Biochemist: The target is a DNA-binding response regulator of the NarL/FixJ family from Alphaproteobacteria, possibly just one domain of it, and the design is a 68-residue minibinder.

Target: MSNETILIVEDDFFIAMDVEATLIAAGYSLAGIAASAEEAIHLAVSSRPALVIMDIRLAGKRDGVDAALELFRDHGIRCIFATAHADHEIIQRADPACPLAWLQKPYSMTSLVGAVQKALIEISSKSVDE

Starting binder: MSEVILALIFKFLAEMKDFDDETRKKLMRLLILYIRAIENSGMSEEEQEKLFKRFYKRFEKFAKEVSQ

Predicted structure:
Amino acid sequence: MSNETILIVEDDFFIAMDVEATLIAAGYSLAGIAASAEEAIHLAVSSRPALVIMDIRLAGKRDGVDAALELFRDHGIRCIFATAHADHEIIQRADPACPLAWLQKPYSMTSLVGAVQKALIEISSKSVDE
Amino acid sequence: MSEVILALIFKFLAEMKDFDDETRKKLMRLLILYIRAIENSGMSEEEQEKLFKRFYKRFEKFAKEVSQ
């Protein structure tokens, strides 16, 4: 039985709760919801999610790209980025974090579930190859 | 449904009355989504209780931020 969990990083209450409910209904386990880069890193280290859904704009000093870079560099945890604006500069800055996917806000819940499915398959395939 | 979850739902319903109509609609929609999510998930009662405790805690934070 898969014990894969998903961490949600989003500081908008309604978006975060919609994403959580959608993923649970789709059969996924959740590691939780973080609203800042610092919370995201703390929860990811303690819970070891299979992947993180990372909003780039977050409260606090560091944004979601900063969090994703640390998570990948230090813990091997990869992210699906959710953003209103995925311009060239942001995409280049995020590239070393090995993003699994990009979701442009506003995204549908169907697109969210589809991106998670594909990301989990990709992670599983690479784990088997190694 | 466990007594813990019912108590949290009751608290949520009571507190959401303090919001305008538009916000109340969104909050009710979330509650319904969560109830449906746990019905379809196969989660244990303990997992469901943890989920609703986190849901209520996040709602409390949201409510505090809006009221201030």

What does the site look like?

Structural biologist: It is largely helical. The target presents nonpolar F13, F14, M17, A21 and I24 alongside acidic D18 and E20, with L30 and I33 in a nearby loop. The binder faces it with its second and third helices. All the structures and outcomes here are computed, from predictions assessed at the interface, and none is measured.

Biochemist: What happens with L27Y in the binder's second helix?

Structural biologist: That candidate ranks far lower. Leucine and tyrosine both touch the target's F13 and F14, so the contacts alone don't explain it. The larger ring and its hydroxyl may fit poorly there.

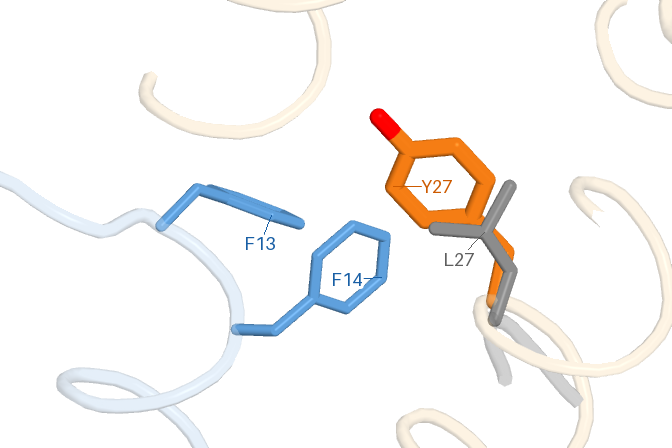
L27Y beside target F13 and F14, with the old side chain gray, the new one orange and target residues blue. The close-ups each come from a single predicted structure, whose polar contacts are dashed; the description keeps to bonds found in a majority of the models.

Biochemist: And R58I, in the third helix?

Structural biologist: It ranks far lower. Isoleucine keeps arginine's contacts with target F13, M17 and I33 but loses the salt bridge to E20. The position seems to benefit from a long side chain with a polar tip.

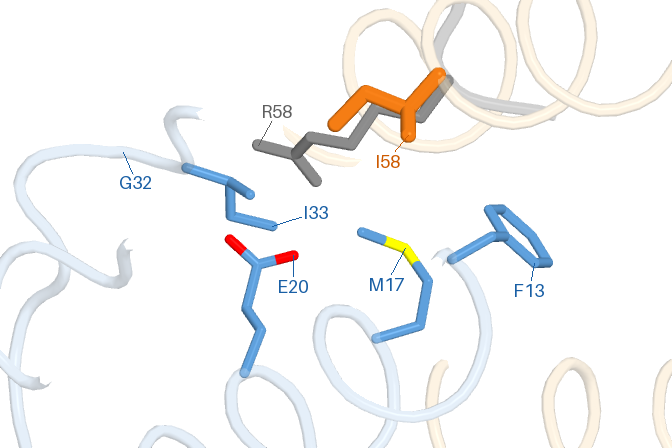
R58I with target F13, M17, E20 and I33.

Biochemist: How does L30Q+F62R fare?

Structural biologist: Far lower, and the binder can no longer be placed reliably. Its L30 lies against target F13, F14, M17 and D18, and its F62 against both phenylalanines. Making both polar plausibly spoils a hydrophobic patch, though their effects can't be separated.

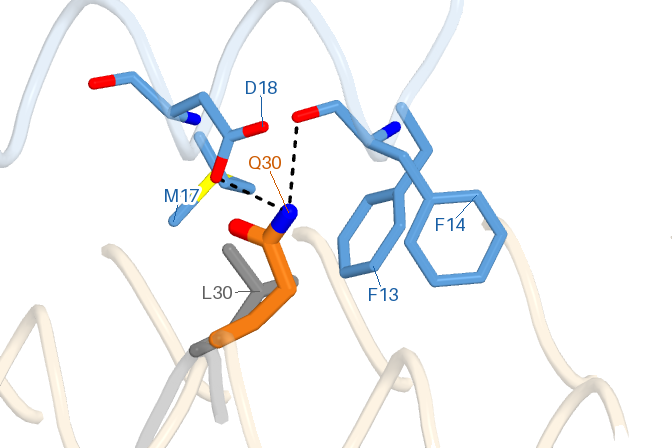
L30Q, one of the pair, with target F13, F14, M17 and D18.

Biochemist: What about L33K+L51Y?

Structural biologist: This candidate ranks higher and becomes the parent sequence. The binder's L33 only grazes target D18 and A21, whereas lysine rests against both, forms a salt bridge with D18 and hydrogen-bonds to T22. At 51, tyrosine keeps leucine's contact with target I24, adds E20 and L30, and hydrogen-bonds to that L30's backbone. Binder I38 also reaches I24, while some contacts go, including binder R29's salt bridge to D18. Either substitution, or both, could supply the gain.

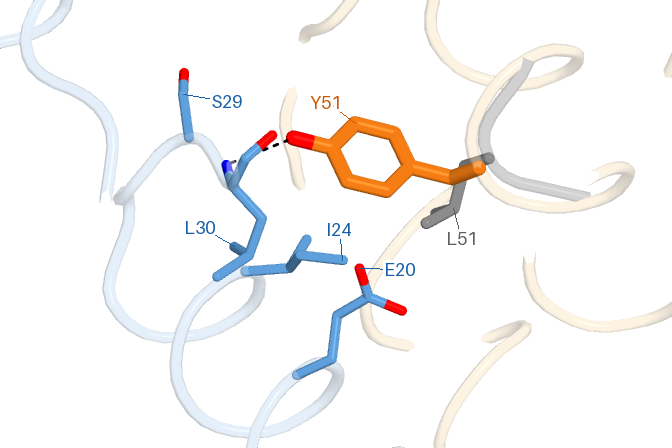
L51Y, one of the pair, with target E20, I24, S29 and L30.

Biochemist: On that parent sequence, what does I38E do?

Structural biologist: It ranks lower. The isoleucine in the second helix sits against target I24, which glutamate hardly reaches. A charged group is probably a poor partner for that aliphatic side chain.

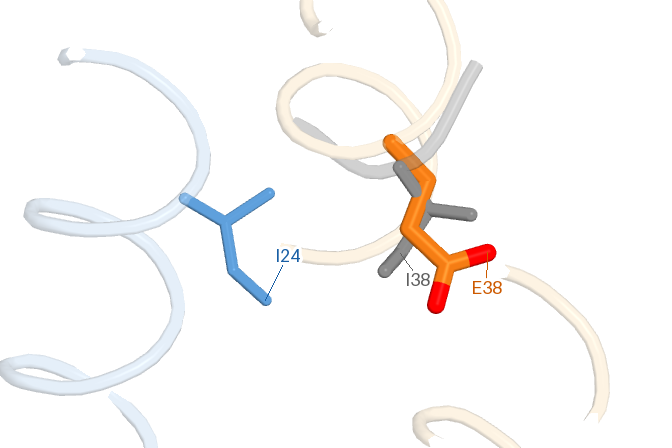
I38E beside target I24.

Biochemist: And Y34N+R58V?

Structural biologist: The pair ranks far lower. Binder Y34 spans target M17, E20, A21 and I24 and hydrogen-bonds to E20; asparagine loses that bond and merely brushes the surface. Valine at 58 keeps target F13 and M17 but loses I33. Shortening both likely leaves the middle of the interface underfilled.

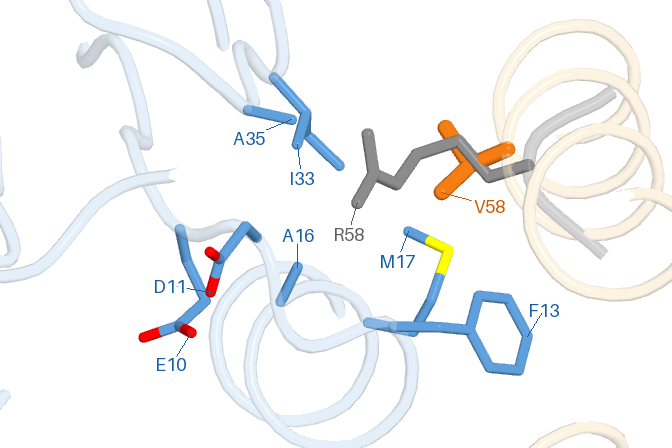
R58V, one of the pair, with target residues including F13, M17 and I33.

Biochemist: Where does R54Y land?

Structural biologist: Higher, so it joins the parent sequence. Arginine, in the third helix, makes a salt bridge with target E20. Tyrosine gives that up to lie against target M17 and I33 and hydrogen-bond to the I33 backbone. Nearby contacts shift too: binder F55 gains target F13 and binder M43 gains I24, while Y51 loses its backbone hydrogen bond. Covering nonpolar surface while satisfying a backbone group appears to be worth more here than the charge pair.

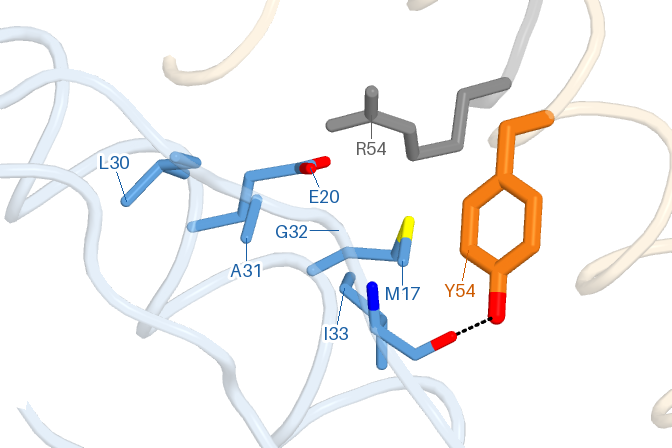
R54Y with target residues including M17, E20 and I33.

Biochemist: What comes of K26W+F62D?

Structural biologist: It ranks far lower. Binder K26 leans on target F14, but tryptophan scarcely meets it despite its size. Aspartate at 62 retains F13 and loses F14. Both substitutions thus take cover from the same target ring, a plausible cause that can't be pinned on either alone.

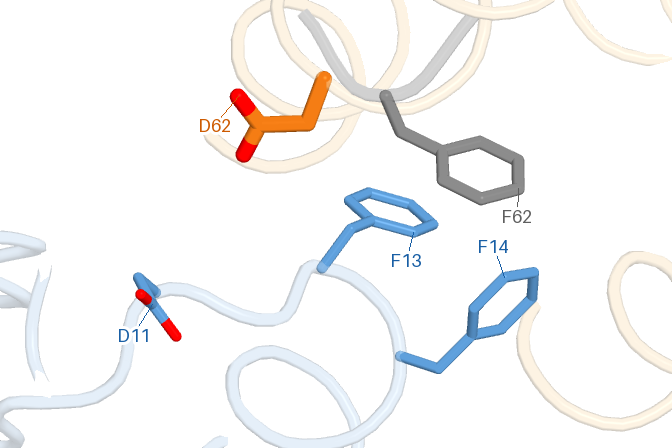
F62D, one of the pair, with target D11, F13 and F14.

Biochemist: How about L30I in the binder?

Structural biologist: That ranks lower. Isoleucine still touches target F14, M17 and D18 but loses F13, and binder R58 loses a hydrogen bond that it makes in the parent sequence to the target's E10 backbone. The two side chains are isomers, so where they branch seems to matter.

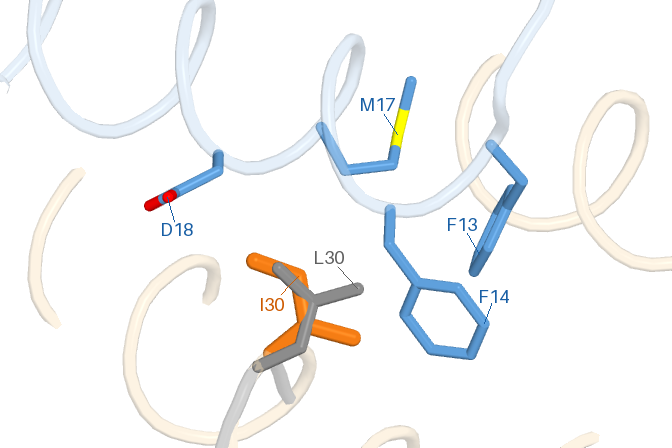
L30I with target F13, F14, M17 and D18.

Biochemist: And Y54K+F62E?

Structural biologist: This one ranks lower. Lysine finds no lasting partner, giving up tyrosine's contacts with target M17 and I33 and its backbone hydrogen bond. Glutamate at 62 keeps F13 but loses F14. Both replace a ring with a charge beside nonpolar surface, and either may contribute.

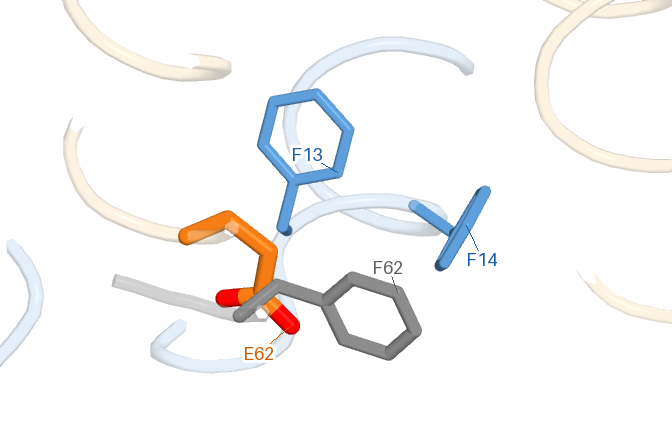
F62E, one of the pair, with target F13 and F14.

Biochemist: What about Y51F+F55I, both in the third helix?

Structural biologist: They rank far lower. Phenylalanine at 51 keeps tyrosine's contacts with target E20 and I24. At 55, the ring touches F13 and M17, while isoleucine only skims M17. That points toward position 55, but the missing hydroxyl at 51 can't be ruled out.

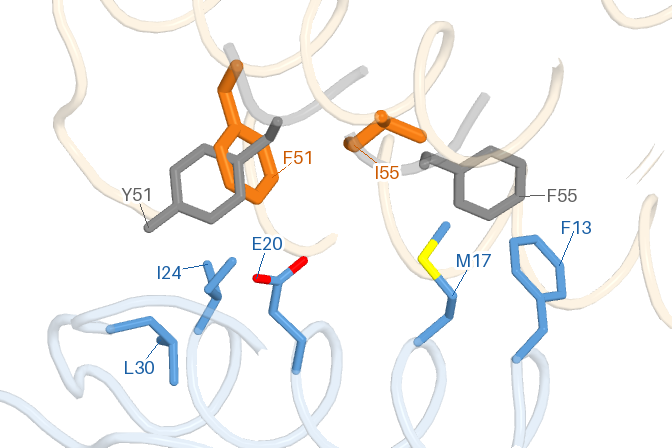
Y51F+F55I with target F13, M17, E20, I24 and L30.

Biochemist: How does K26M compare?

Structural biologist: It ranks about level, and the parent sequence keeps lysine. Both side chains rest on target F14, suggesting that this contact relies on a flexible nonpolar stretch more than on charge.

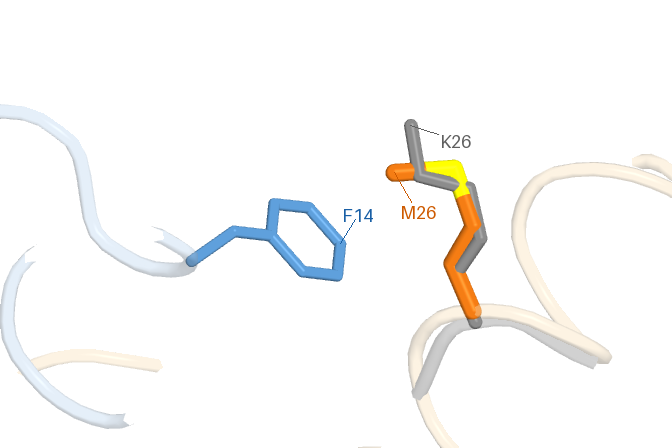
K26M beside target F14.

Biochemist: And Y34W?

Structural biologist: The candidate ranks far lower. Tryptophan keeps the contacts with target M17 and E20, still hydrogen-bonds to E20 and even adds A21. Elsewhere some contacts appear, but binder K33 lies less closely on D18, Y51 leaves E20, and R58 loses its bond to the E10 backbone. The bulkier ring may unsettle its neighbors, though the contacts don't fully account for so large a drop.

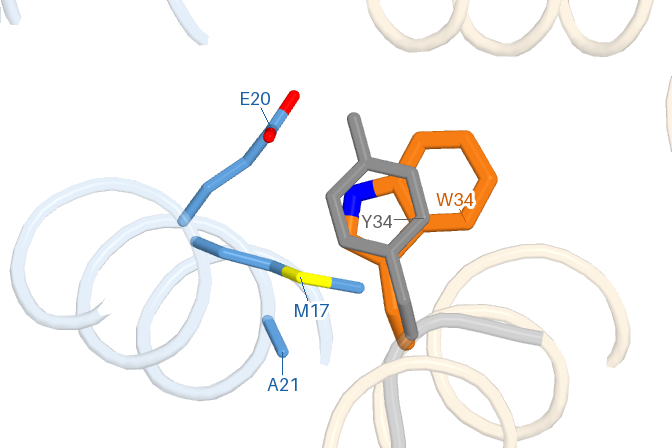
Y34W with target M17, E20 and A21.

Biochemist: What does F59Y do?

Structural biologist: The ranking is essentially unchanged, so phenylalanine stays. Either ring meets target F13 from the third helix, and the hydroxyl is apparently tolerated without adding anything.

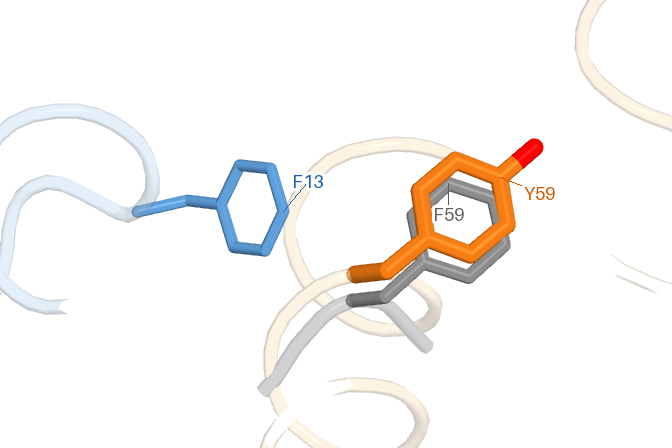
F59Y beside target F13.

Biochemist: How does K33A+M43L come out?

Structural biologist: Far lower. Alanine loses the salt bridge to target D18 and the hydrogen bond to T22, leaving a faint touch on A21. In the binder's loop, leucine gives up most of methionine's contact with I24. Binder R29 regains its salt bridge to D18, which evidently doesn't offset the combined losses.

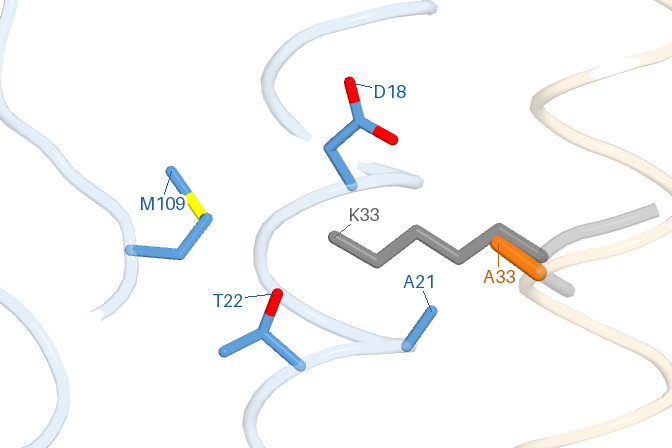
K33A, one of the pair, with target D18, A21, T22 and M109.

Biochemist: And M43F+F59M?

Structural biologist: That pair ranks far lower. Position 43 still meets target I24, and 59 still meets F13, so their own contacts don't explain it. Binder F55 loses F13 and R58 loses its bond to the E10 backbone, hinting that the new shapes shift the third helix.

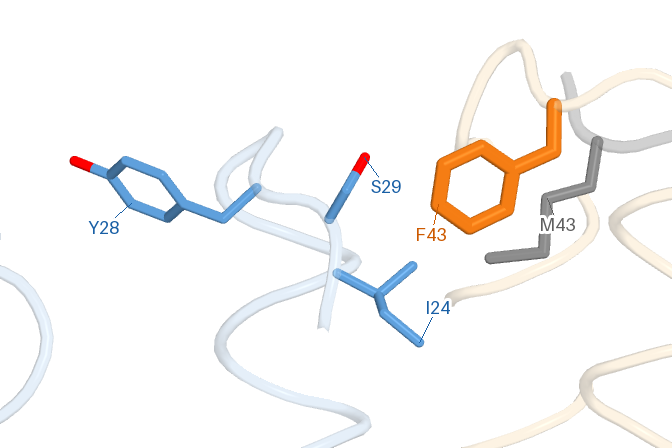
M43F, one of the pair, with target I24, Y28 and S29.

Biochemist: What about F62W?

Structural biologist: It ranks much the same and isn't carried forward. Tryptophan covers target F13 and F14 as phenylalanine does, so this end of the third helix seems to have room for a larger ring.

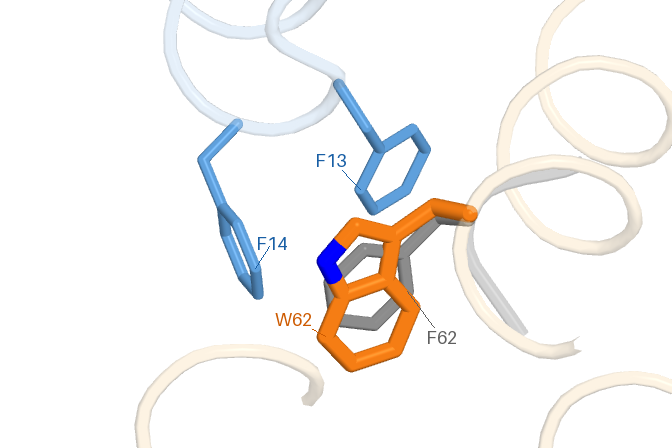
F62W with target F13 and F14.

Biochemist: And A37Y+Y51E?

Structural biologist: It ranks far lower, with no dependable binding arrangement predicted. In the parent sequence, binder A37 sits against target A21, and Y51 against E20 and I24. Tyrosine may crowd the close approach of the two alanines, and glutamate may repel E20, but both explanations are tentative.

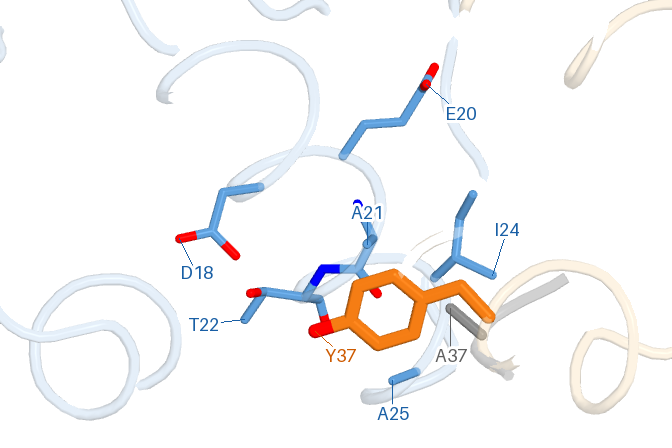
A37Y, one of the pair, overlaid on the parent sequence's pose, with target residues including A21, I24 and A25.

Biochemist: How does the binder's L30M fare?

Structural biologist: It ranks lower. Methionine keeps target F13, F14 and M17 but loses D18, and binder K33, Y51 and F55 each lose a contact. Since isoleucine also falls short, leucine's particular shape seems to matter beyond its hydrophobicity.

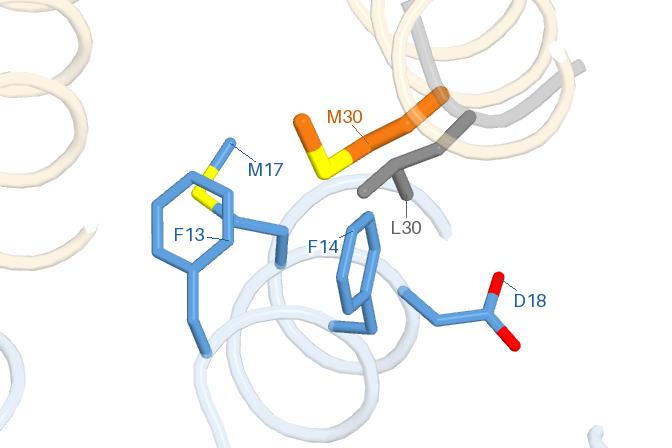
L30M with target F13, F14, M17 and D18.

Biochemist: Which design is best overall?

Structural biologist: The one carrying L33K+L51Y+R54Y. It ranks far higher than the start and its interface is confidently predicted, though whether it actually binds is unknown.

Final binder: MSEVILALIFKFLAEMKDFDDETRKKLMRLLIKYIRAIENSGMSEEEQEKYFKYFYKRFEKFAKEVSQ

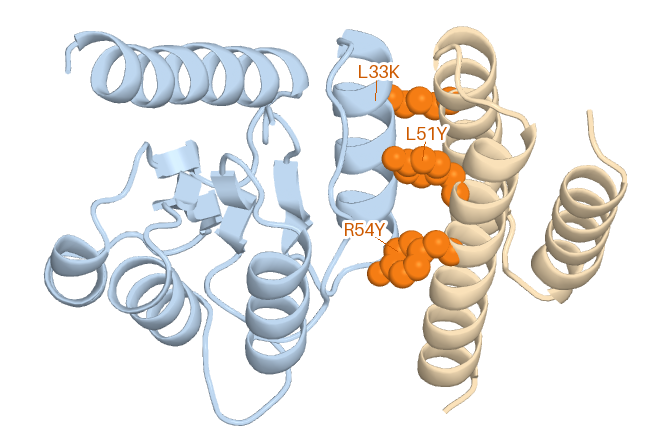
The whole final complex, with the target pale blue, the binder pale orange and side chains that differ from the start as orange spheres.

Biochemist: So what does this target want from a binder?

Structural biologist: The predictions favor closely fitted nonpolar cover over the target's F13, F14 and M17. On the binder, that means leucines at 27 and 30 and aromatic rings at 55, 59 and 62, although the case for those rings rests on paired substitutions. There is latitude for methionine at 26, tyrosine at 59 or tryptophan at 62.

Around that patch, they favor side chains that combine surface contact with a polar bond. Binder Y34 bonds to target E20, Y54 to the target's I33 backbone, and R58 to the backbone of E10 and D11. Binder K33, which arrives together with Y51, engages target D18 and T22. Binder I38, M43 and Y51 cover target I24, with a small A37 opposite A21.

The things to avoid are extra bulk at 27 or 34, a different shape at 30, a short nonpolar residue at 58 and an acid at 38. Paired substitutions also caution against charge at 62 and a large ring at 37. Keeping the same contacts is no guarantee, since several candidates do so at the substituted position and still rank far lower.